This target poses a mixed chemical problem. Its binding surface combines arginines, which carry positive charge, with histidines, small greasy patches, and strands whose backbone can form hydrogen bonds. A binder has to answer charge with charge, grease with grease, and exposed polar groups with hydrogen bonds, all within a small area.

The target is a transcriptional regulator from Candidatus Rokubacteria bacterium, and the sequence shown may be only one of its domains. The binder is a 92-residue minibinder. Structures and outcomes alike are computed, not measured: each verdict reflects how a structure prediction model scores the variant's interface.

Target sequence: MGSQATAAGVKTAEFRHARSCHNHLAGRSGVVLLEDLLARGWVVQERKAYVLTDLGHLELTRRGFALRPAMKGLGCTDLTERRDHLAGPLGRALLDALLAHGRLARRRSSRELLVRRRIL

Starting binder sequence: SKVDELFEDFYKKKDKIIDDFEKKKSVSKKELKNIYKDLKSTHKKHLKKLKEIAKSDKEYKDGKEYLDYDFQQSANYFQLYVEHNYPELLNQ

Structure prediction before any mutation:
Amino acid sequence: MGSQATAAGVKTAEFRHARSCHNHLAGRSGVVLLEDLLARGWVVQERKAYVLTDLGHLELTRRGFALRPAMKGLGCTDLTERRDHLAGPLGRALLDALLAHGRLARRRSSRELLVRRRIL
Amino acid sequence: SKVDELFEDFYKKKDKIIDDFEKKKSVSKKELKNIYKDLKSTHKKHLKKLKEIAKSDKEYKDGKEYLDYDFQQSANYFQLYVEHNYPELLNQ
């Protein structure tokens, strides 16, 4: 059933793909975003904290993300993906920016998000 | 639906508790306990309401799984936030 997600179903493909979790991008898209940021060297992990590098700040600013230098987030284990998604101030700023730039859209009445374009 | 409205109310109340916590410049151990108690109370109240409005055992079970998931994620985030920003309060 991919034609309609219900808010009651944590196992639906749409809910698992992209959602907000206390103003952070969660789900598979959230996990992939964090892993991509790490792979690019745009954030580095320090235990459970993730810190925006100088390179990450530069590259995200070039993409229109209004972030402070050395901004920090926290690694919150995504219970459906069993891997971290980016939470805290950095995670919130990234979700806000992705929504503002139209790469994500909120669905009408839920935490579910629609991926409109490539996130990075 | 009534269940969808219940979930949105849960998100709104839970997100407000955490947002208000994140805005504090300092907290006491008592305040931390009260904030966590508010998160738990919100979850418990919404589970009770879900039981009242669910149309089937399946709808209740699916909704409970969803509310438990969202609460657990919020509780995990709350704990991480405290460990990172107020580690001194965890050793008392």
């Amino acid at each position: 059933m991919g034609s309609q997600a219900t808010a009651a179903g944590v196992k639906t493909a749409e809910f698992r793909h992209a959602r907000s979790c206390h103003n952070h991008l969660a789900g598979r898209s959230g996990v992939v975003l964090l892993e991509d940021l790490l792979a690019r060297g745009w954030v580095v992990q320090e235990r459970k904290a993730y810190v925006l590098t100088d390179l990450g700040h530069l590259e995200l600013t070039r993409r229109g993300f209004a972030l402070r230098p050395a901004m920090k987030g926290l690694g919150c284990t995504d219970l459906t993906e069993r891997r971290d998604h980016l939470a805290g101030p950095l995670g919130r700023a990234l979700l806000d920016a992705l929504l503002a730039h139209g790469r994500l859209a909120r669905r009408r009445s839920s935490r579910e998000l629609l991926v409109r374009r490539r996130i990075l | 639906s009534k269940v969808d409205e219940l979930f949105e109310d849960f998100y709104k109340k839970k997100d407000k508790i955490i947002d208000d916590f994140e805005k504090k410049k300092s907290v006491s151990k008592k305040e931390l306990k009260n904030i966590y108690k508010d998160l738990k109370s919100t979850h418990k109240k919404h589970l009770k309401k879900l039981k009242e409005i669910a149309k089937s055992d399946k709808e209740y079970k699916d909704g409970k799984e969803y509310l438990d998931y969202d609460f657990q994620q919020s509780a995990n985030y709350f704990q991480l936030y405290v460990e990172h920003n107020y580690p001194e309060l965890l050793n008392q």

Two binder helices do the modelled work. On helix 1, E8 and Y11 lie near the target's S109 and R111, D15 pairs with R111 and hydrogen-bonds to H22, and I18 rests against H22. On helix 3, Y66 and Y69 cover the target's F15, Q73 hydrogen-bonds to the backbone of T77 and L79, Y77 lies among H22, H24 and A87, and L80 and H84 reach L74. This design is the first baseline.

## Candidate 1: K14→S

K14 sits on helix 1, close to the target's R111. Both are positively charged, so the lysine looks like a poor neighbor. The substitution puts a short, neutral serine there.

The candidate is predicted to bind worse, and the baseline stays. The model cannot place this variant reliably, so there are no new contacts to read. Relief from like charge would have suggested the opposite result, and the contacts do not explain it.

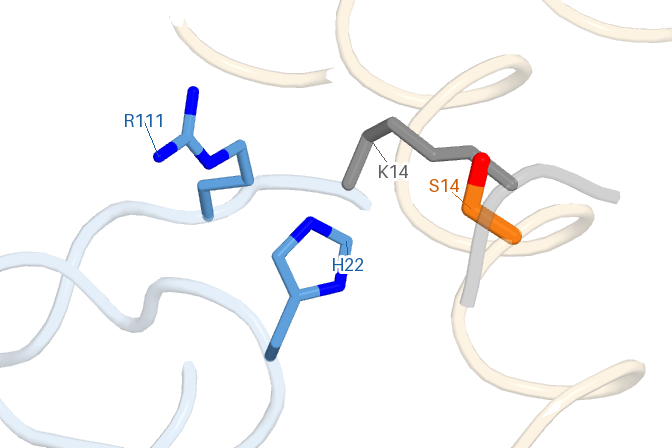
K14→S, with the target's H22 and R111; the old side chain is gray, the new one orange and the target's residues blue. Throughout, dashed lines are the polar contacts of just the one model drawn; some don't hold up in repeat predictions, and the text doesn't count them.

## Candidate 2: I18→A

I18, one turn along helix 1 from K14, lays its branched greasy side chain against the target's H22. Alanine keeps the nonpolar character but removes most of the bulk.

By the score, this candidate is inferior to the baseline, which is kept. Its pose is too uncertain to interpret. A likely reason is size: alanine has less surface to offer H22.

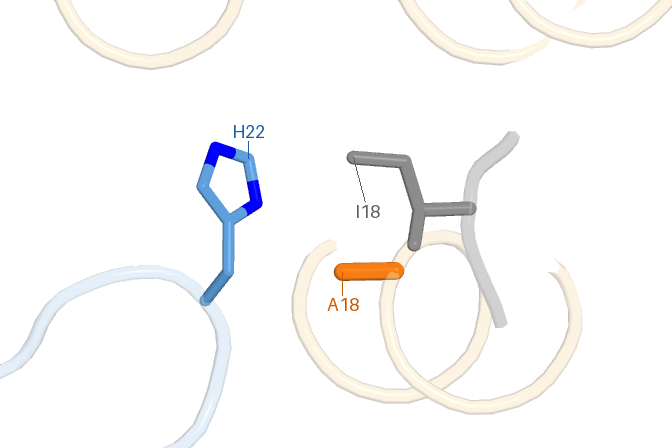
I18→A, with the target's H22.

## Candidate 3: I18→T + Q73→Y

The same isoleucine now becomes threonine, which is smaller and partly polar. On helix 3, Q73 becomes tyrosine. The glutamine touches the target's C21 and L79, and its side chain hydrogen-bonds to the backbone of T77 and L79.

The pair is computed to be unfavorable, and the baseline is unchanged. Again there is no dependable pose, and the two effects cannot be separated. Tyrosine is much bulkier than glutamine and lacks its amide, so it may not replace those backbone hydrogen bonds.

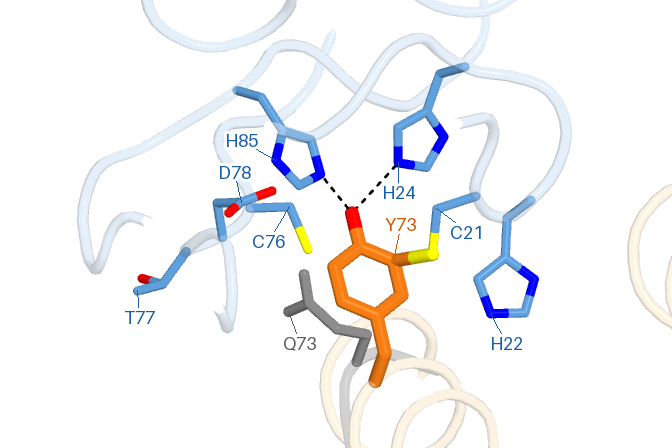
Q73→Y, with the target's C21, H22, H24, C76, T77, D78 and H85.

## Candidate 4: E65→M

E65 stands at the start of helix 3 and only grazes the target's V10 and K11. Methionine exchanges its negative charge for a flexible, greasy chain.

This substitution is predicted to boost binding, and M65 enters the baseline. The new side chain lies against V10, a plausible match of grease with grease. Elsewhere, D4 gains a hydrogen bond from its own backbone to S109 and E8 forms a salt bridge with R108, while Y77 loses its contacts with H22 and G88.

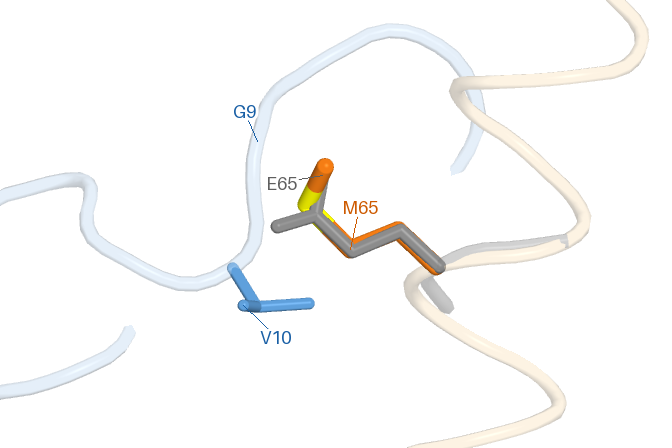
E65→M, with the target's G9 and V10; the old binder is laid onto the new pose.

## Candidate 5: D15→E + Y69→T

D15, on helix 1, forms a salt bridge with the target's R111 and a hydrogen bond to H22. Glutamate keeps the charge but is one carbon longer. On helix 3, Y69 covers V10 and L79, and threonine is far smaller.

The candidate is predicted to bind worse, so neither substitution is carried forward. Without a reliable pose, the blame cannot be divided. The loss of the ring's greasy surface at position 69 may contribute.

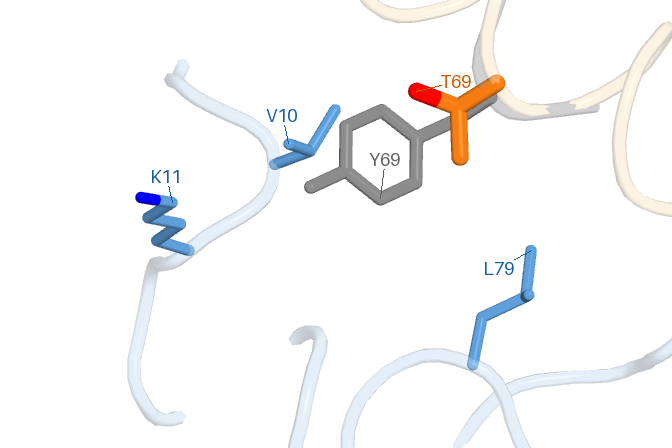
Y69→T, with the target's V10, K11 and L79; the variant is laid onto the earlier design's pose.

## Candidate 6: D70→Q + L80→Y

D70, on helix 3, forms a salt bridge with the target's R111. Glutamine is polar but uncharged. Further along the helix, L80 touches L74 and C76, and tyrosine brings a large ring to the same place.

By the score, this candidate is far inferior, and the baseline holds. No trustworthy pose is available. One likely cost is the lost charge pairing, since glutamine cannot form a salt bridge with R111, but the ring at position 80 could matter as much.

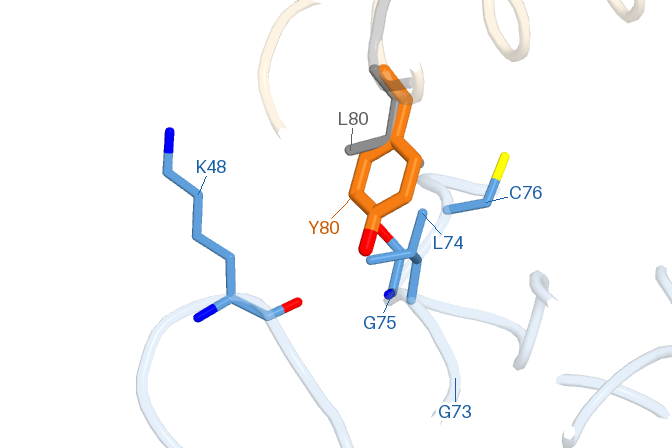
L80→Y, with the target's K48, G73, L74, G75 and C76; the variant is laid onto the earlier design's pose.

## Candidate 7: Q73→M + H84→F

Q73 still hydrogen-bonds to the target's backbone at T77 and L79. Methionine has a similar length but no amide. Near the end of helix 3, H84 rests on L74, and phenylalanine makes that contact more greasy.

The pair is predicted to diminish binding greatly, and the baseline remains. The pose cannot be read with confidence. Methionine's side chain cannot supply the glutamine's hydrogen bonds, which may account for part of the loss.

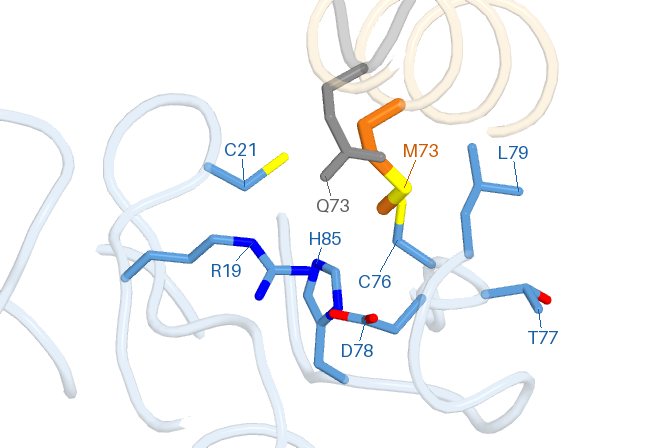
Q73→M, with the target's R19, C21, C76, T77, D78, L79 and H85.

## Candidate 8: Y69→L + H84→F

Y69 covers the target's V10 and L79, and leucine is greasy but smaller and has no hydroxyl. H84→F is tried again, this time with a different partner.

The combination is predicted to bind far better, and both substitutions join the baseline. F84 now touches A49 as well as L74, a sensible greasy match. L69, in contrast, only brushes F15 and L79, and M65 loses its contact with V10. The pair was not split, so neither substitution can claim the gain. The result does show that H84→F need not be harmful, which shifts suspicion for the previous loss toward Q73→M.

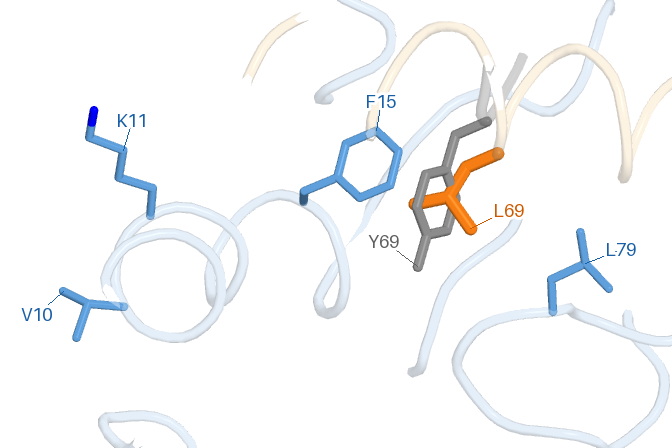
Y69→L, with the target's V10, K11, F15 and L79.

## Candidate 9: D15→E + L80→W

D15 keeps its salt bridge with the target's R111 and its hydrogen bond to H22, and glutamate is tried there again. L80, resting on L74 and C76, becomes tryptophan, the largest side chain.

This is computed to be highly unfavorable, and the baseline stands. The model gives no clear placement. Tryptophan may simply be too large for the space leucine filled, though D15→E is an equal suspect.

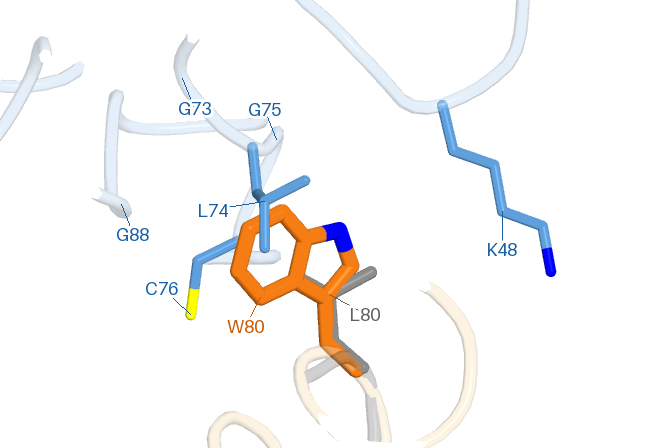
L80→W, with the target's K48, G73, L74, G75, C76 and G88; the variant is laid onto the earlier design's pose.

## Candidate 10: K14→M + L80→H

K14 has no steady contact in the current baseline, and methionine removes its charge while keeping a long chain. L80 again rests on the target's L74 and C76, and histidine offers a ring that can hydrogen-bond.

The candidate is superior by the score, and both substitutions are carried forward. H80 keeps its contact with C76 and gains hydrogen bonds to T77, at both its side chain and its backbone. M14 only skims H22 and R111. The polar match at T77 is a reasonable explanation, but the two substitutions were not tested apart.

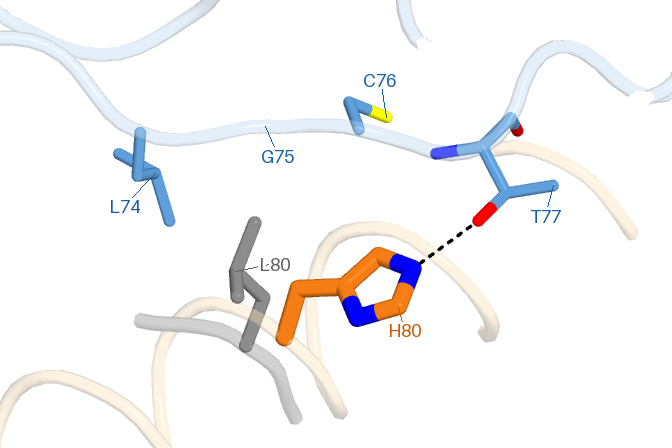
L80→H, with the target's L74, G75, C76 and T77.

## Candidate 11: D15→E + Y77→Q

D15 is again changed to glutamate. Y77, in the middle of the helix 3 contact surface, touches the target's H24, L74, C76 and A87. Glutamine is polar and has no ring.

The pair is predicted to bind far worse, and the baseline is kept. No confident contacts can be described. Losing the broad aromatic surface at position 77 is one likely cost, with D15→E as a second possible cause.

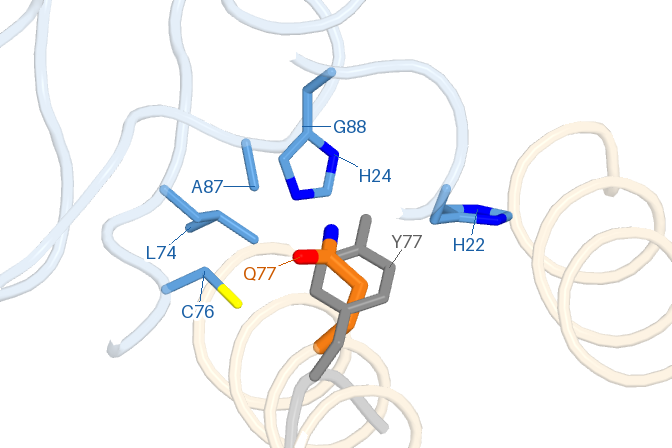
Y77→Q, with the target's H22, H24, L74, C76, A87 and G88.

## Candidate 12: D19→S + E31→D + M65→E + Y66→K

D19, on helix 1, only grazes the target's N23. E31, on helix 2, has no steady target contact. M65 skims G9 and V10, and this substitution restores the original glutamate. Y66 touches G9 and F15, and its side chain hydrogen-bonds to the backbone of V10.

Together the four are predicted to boost binding, and all enter the baseline. E65 and K66 both lie against V10, L69 gains contact with V10, and E22 hydrogen-bonds to H22. S19 does little, and D31 still touches nothing. The contacts do not single out a cause, and M65→E reverses a substitution that helped earlier, so the effect at position 65 seems to depend on its surroundings.

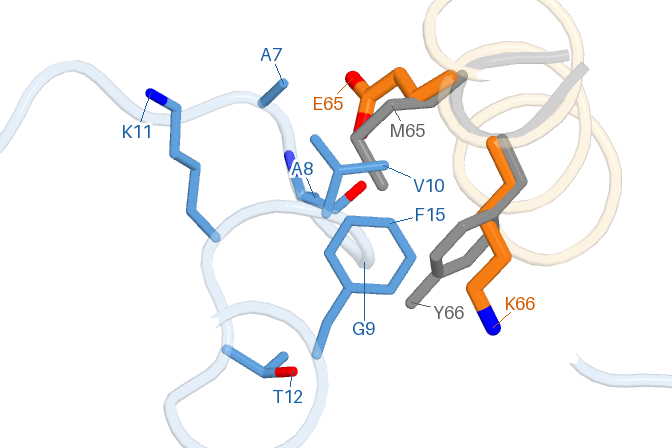
Y66→K and M65→E, with the target's A7, A8, G9, V10, K11, T12 and F15.

## Candidate 13: D15→E + N76→V

D15 touches the target's H22 and pairs with R111. N76, on helix 3, hydrogen-bonds through its side chain to the backbone of T77. Valine is greasy and cannot do that.

The candidate is far inferior by the score, and the baseline remains. This time the pose is readable. E15 hydrogen-bonds to N23 instead of pairing with R111, and V76 touches L79. The lost charge pairing and the lost hydrogen bond are both plausible costs.

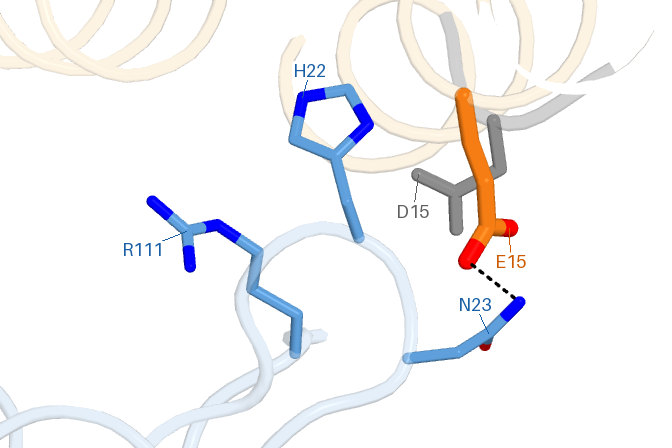
D15→E, with the target's H22, N23 and R111.

## Candidate 14: D15→E + L39→M

D15→E now comes with a change on helix 2, where L39 has no steady contact with the target. Methionine is also greasy, but more flexible.

The prediction is much worse binding, and neither substitution is kept. The whole pose shifts: E15 only brushes H22 and N23, the salt bridge with R111 is gone, and D4 and E8 lose S109. M39 still touches nothing, so the lost pairing at position 15 is the more visible cost, though an indirect effect of M39 cannot be excluded.

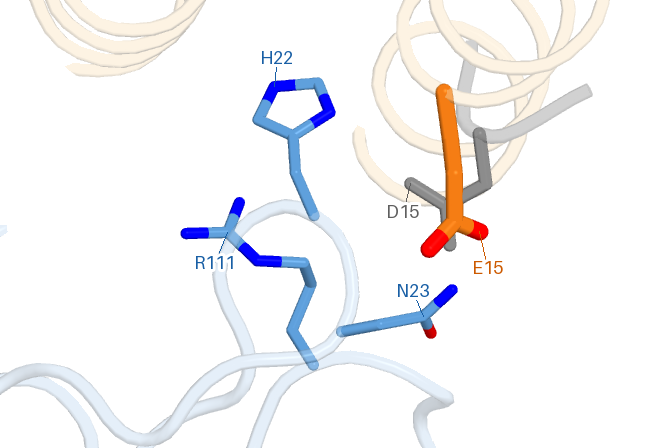
D15→E, with the target's H22, N23 and R111.

## Candidate 15: E8→Q + E65→I + Q73→M + H80→I

E8, on helix 1, touches the target's S109. E65 rests on V10. Q73 hydrogen-bonds to the backbone of T77 and L79, and H80 hydrogen-bonds to T77. The replacements are neutral or greasy.

This set is computed to be strongly unfavorable, and the baseline is unchanged. M73 keeps C21 and L79 but makes no hydrogen bonds, and I80 touches only L74 and C76. I65 loses V10, and Q8 barely reaches R108 and S109. The missing hydrogen bonds are the likeliest shared weakness, but four changes came together.

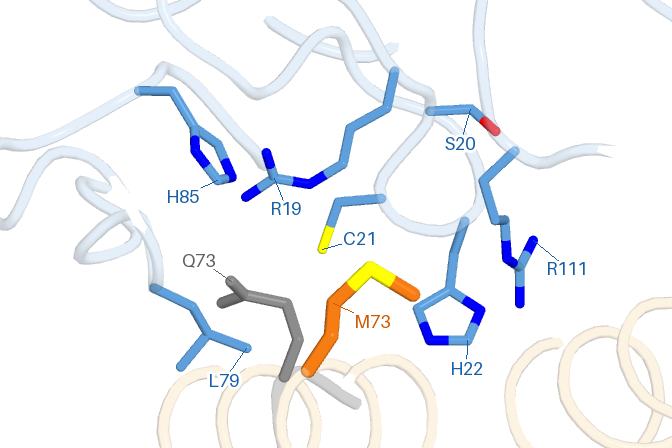
Q73→M, with the target's R19, S20, C21, H22, L79, H85 and R111.

## Candidate 16: F7→I + K66→R

F7, on helix 1, only grazes the target's S109, and isoleucine has no ring. K66 lies against G9 and V10, and arginine keeps its positive charge with a bulkier end.

The pair is predicted to diminish binding greatly, and the baseline stays. R66 moves to F15 and comes close to R111, a pairing of like charges that probably costs something. I7 has no steady contact, and D4 and Y11 lose S109.

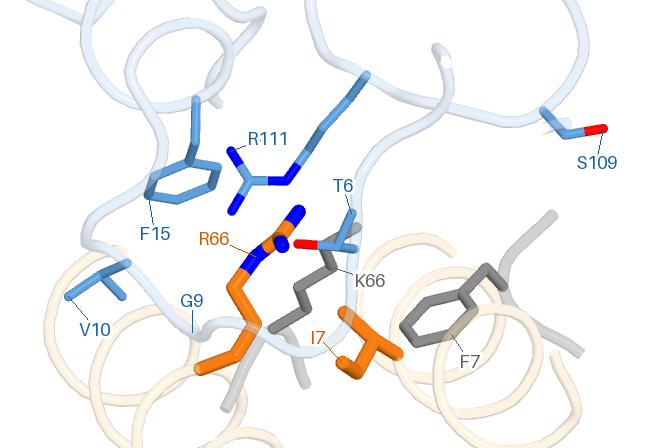
K66→R and F7→I, with the target's T6, G9, V10, F15, S109 and R111.

## The overall best

The best design is the baseline set by candidate 12. It differs from the start by K14→M, D19→S, E31→D, Y66→K, Y69→L, L80→H and H84→F, and is predicted to bind far better than the start.

Best binder sequence: SKVDELFEDFYKKMDKIISDFEKKKSVSKKDLKNIYKDLKSTHKKHLKKLKEIAKSDKEYKDGKEKLDLDFQQSANYFQHYVEFNYPELLNQ

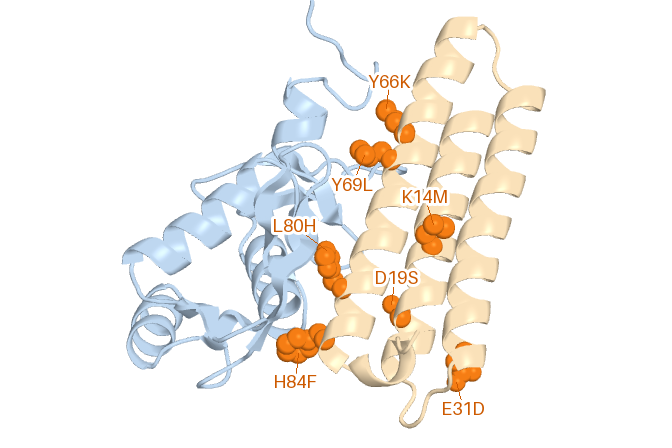
The whole final complex, with the target pale blue, the binder pale orange, and the side chains that differ from the start as orange spheres.

## What this target wants from a binder

The predictions favor acidic side chains facing the target's arginines. D15 and D70 both pair with R111. Every candidate with D15→E scores worse, and D70→Q appears in a losing one, but each had a partner, so this is a strong suspicion and not proof. At position 18, a greasy side chain with some bulk is favored against H22: alanine alone is worse, and threonine fails in company.

Along helix 3, the target's strand backbone favors side chains that hydrogen-bond. Q73 and N76 do this, and no replacement tried at either position appears in a winning candidate. At position 80, histidine, which reaches T77, is the only replacement in a winning candidate; tyrosine, tryptophan and isoleucine all appear in losing ones.

The greasy patches favor leucine at 69, near V10, F15 and L79, and phenylalanine at 84, against A49 and L74. An aromatic ring at Y77 also looks worth keeping. At 66, lysine is favored over arginine, which comes too near R111. Position 65 gives no fixed rule, because both glutamate and methionine appear in winning designs. At 14, serine alone is worse, while methionine arrived in a winning pair.

What to avoid, then, is lengthening D15, trimming I18, trading the hydrogen-bonding side chains for greasy ones, and bringing more positive charge toward R111.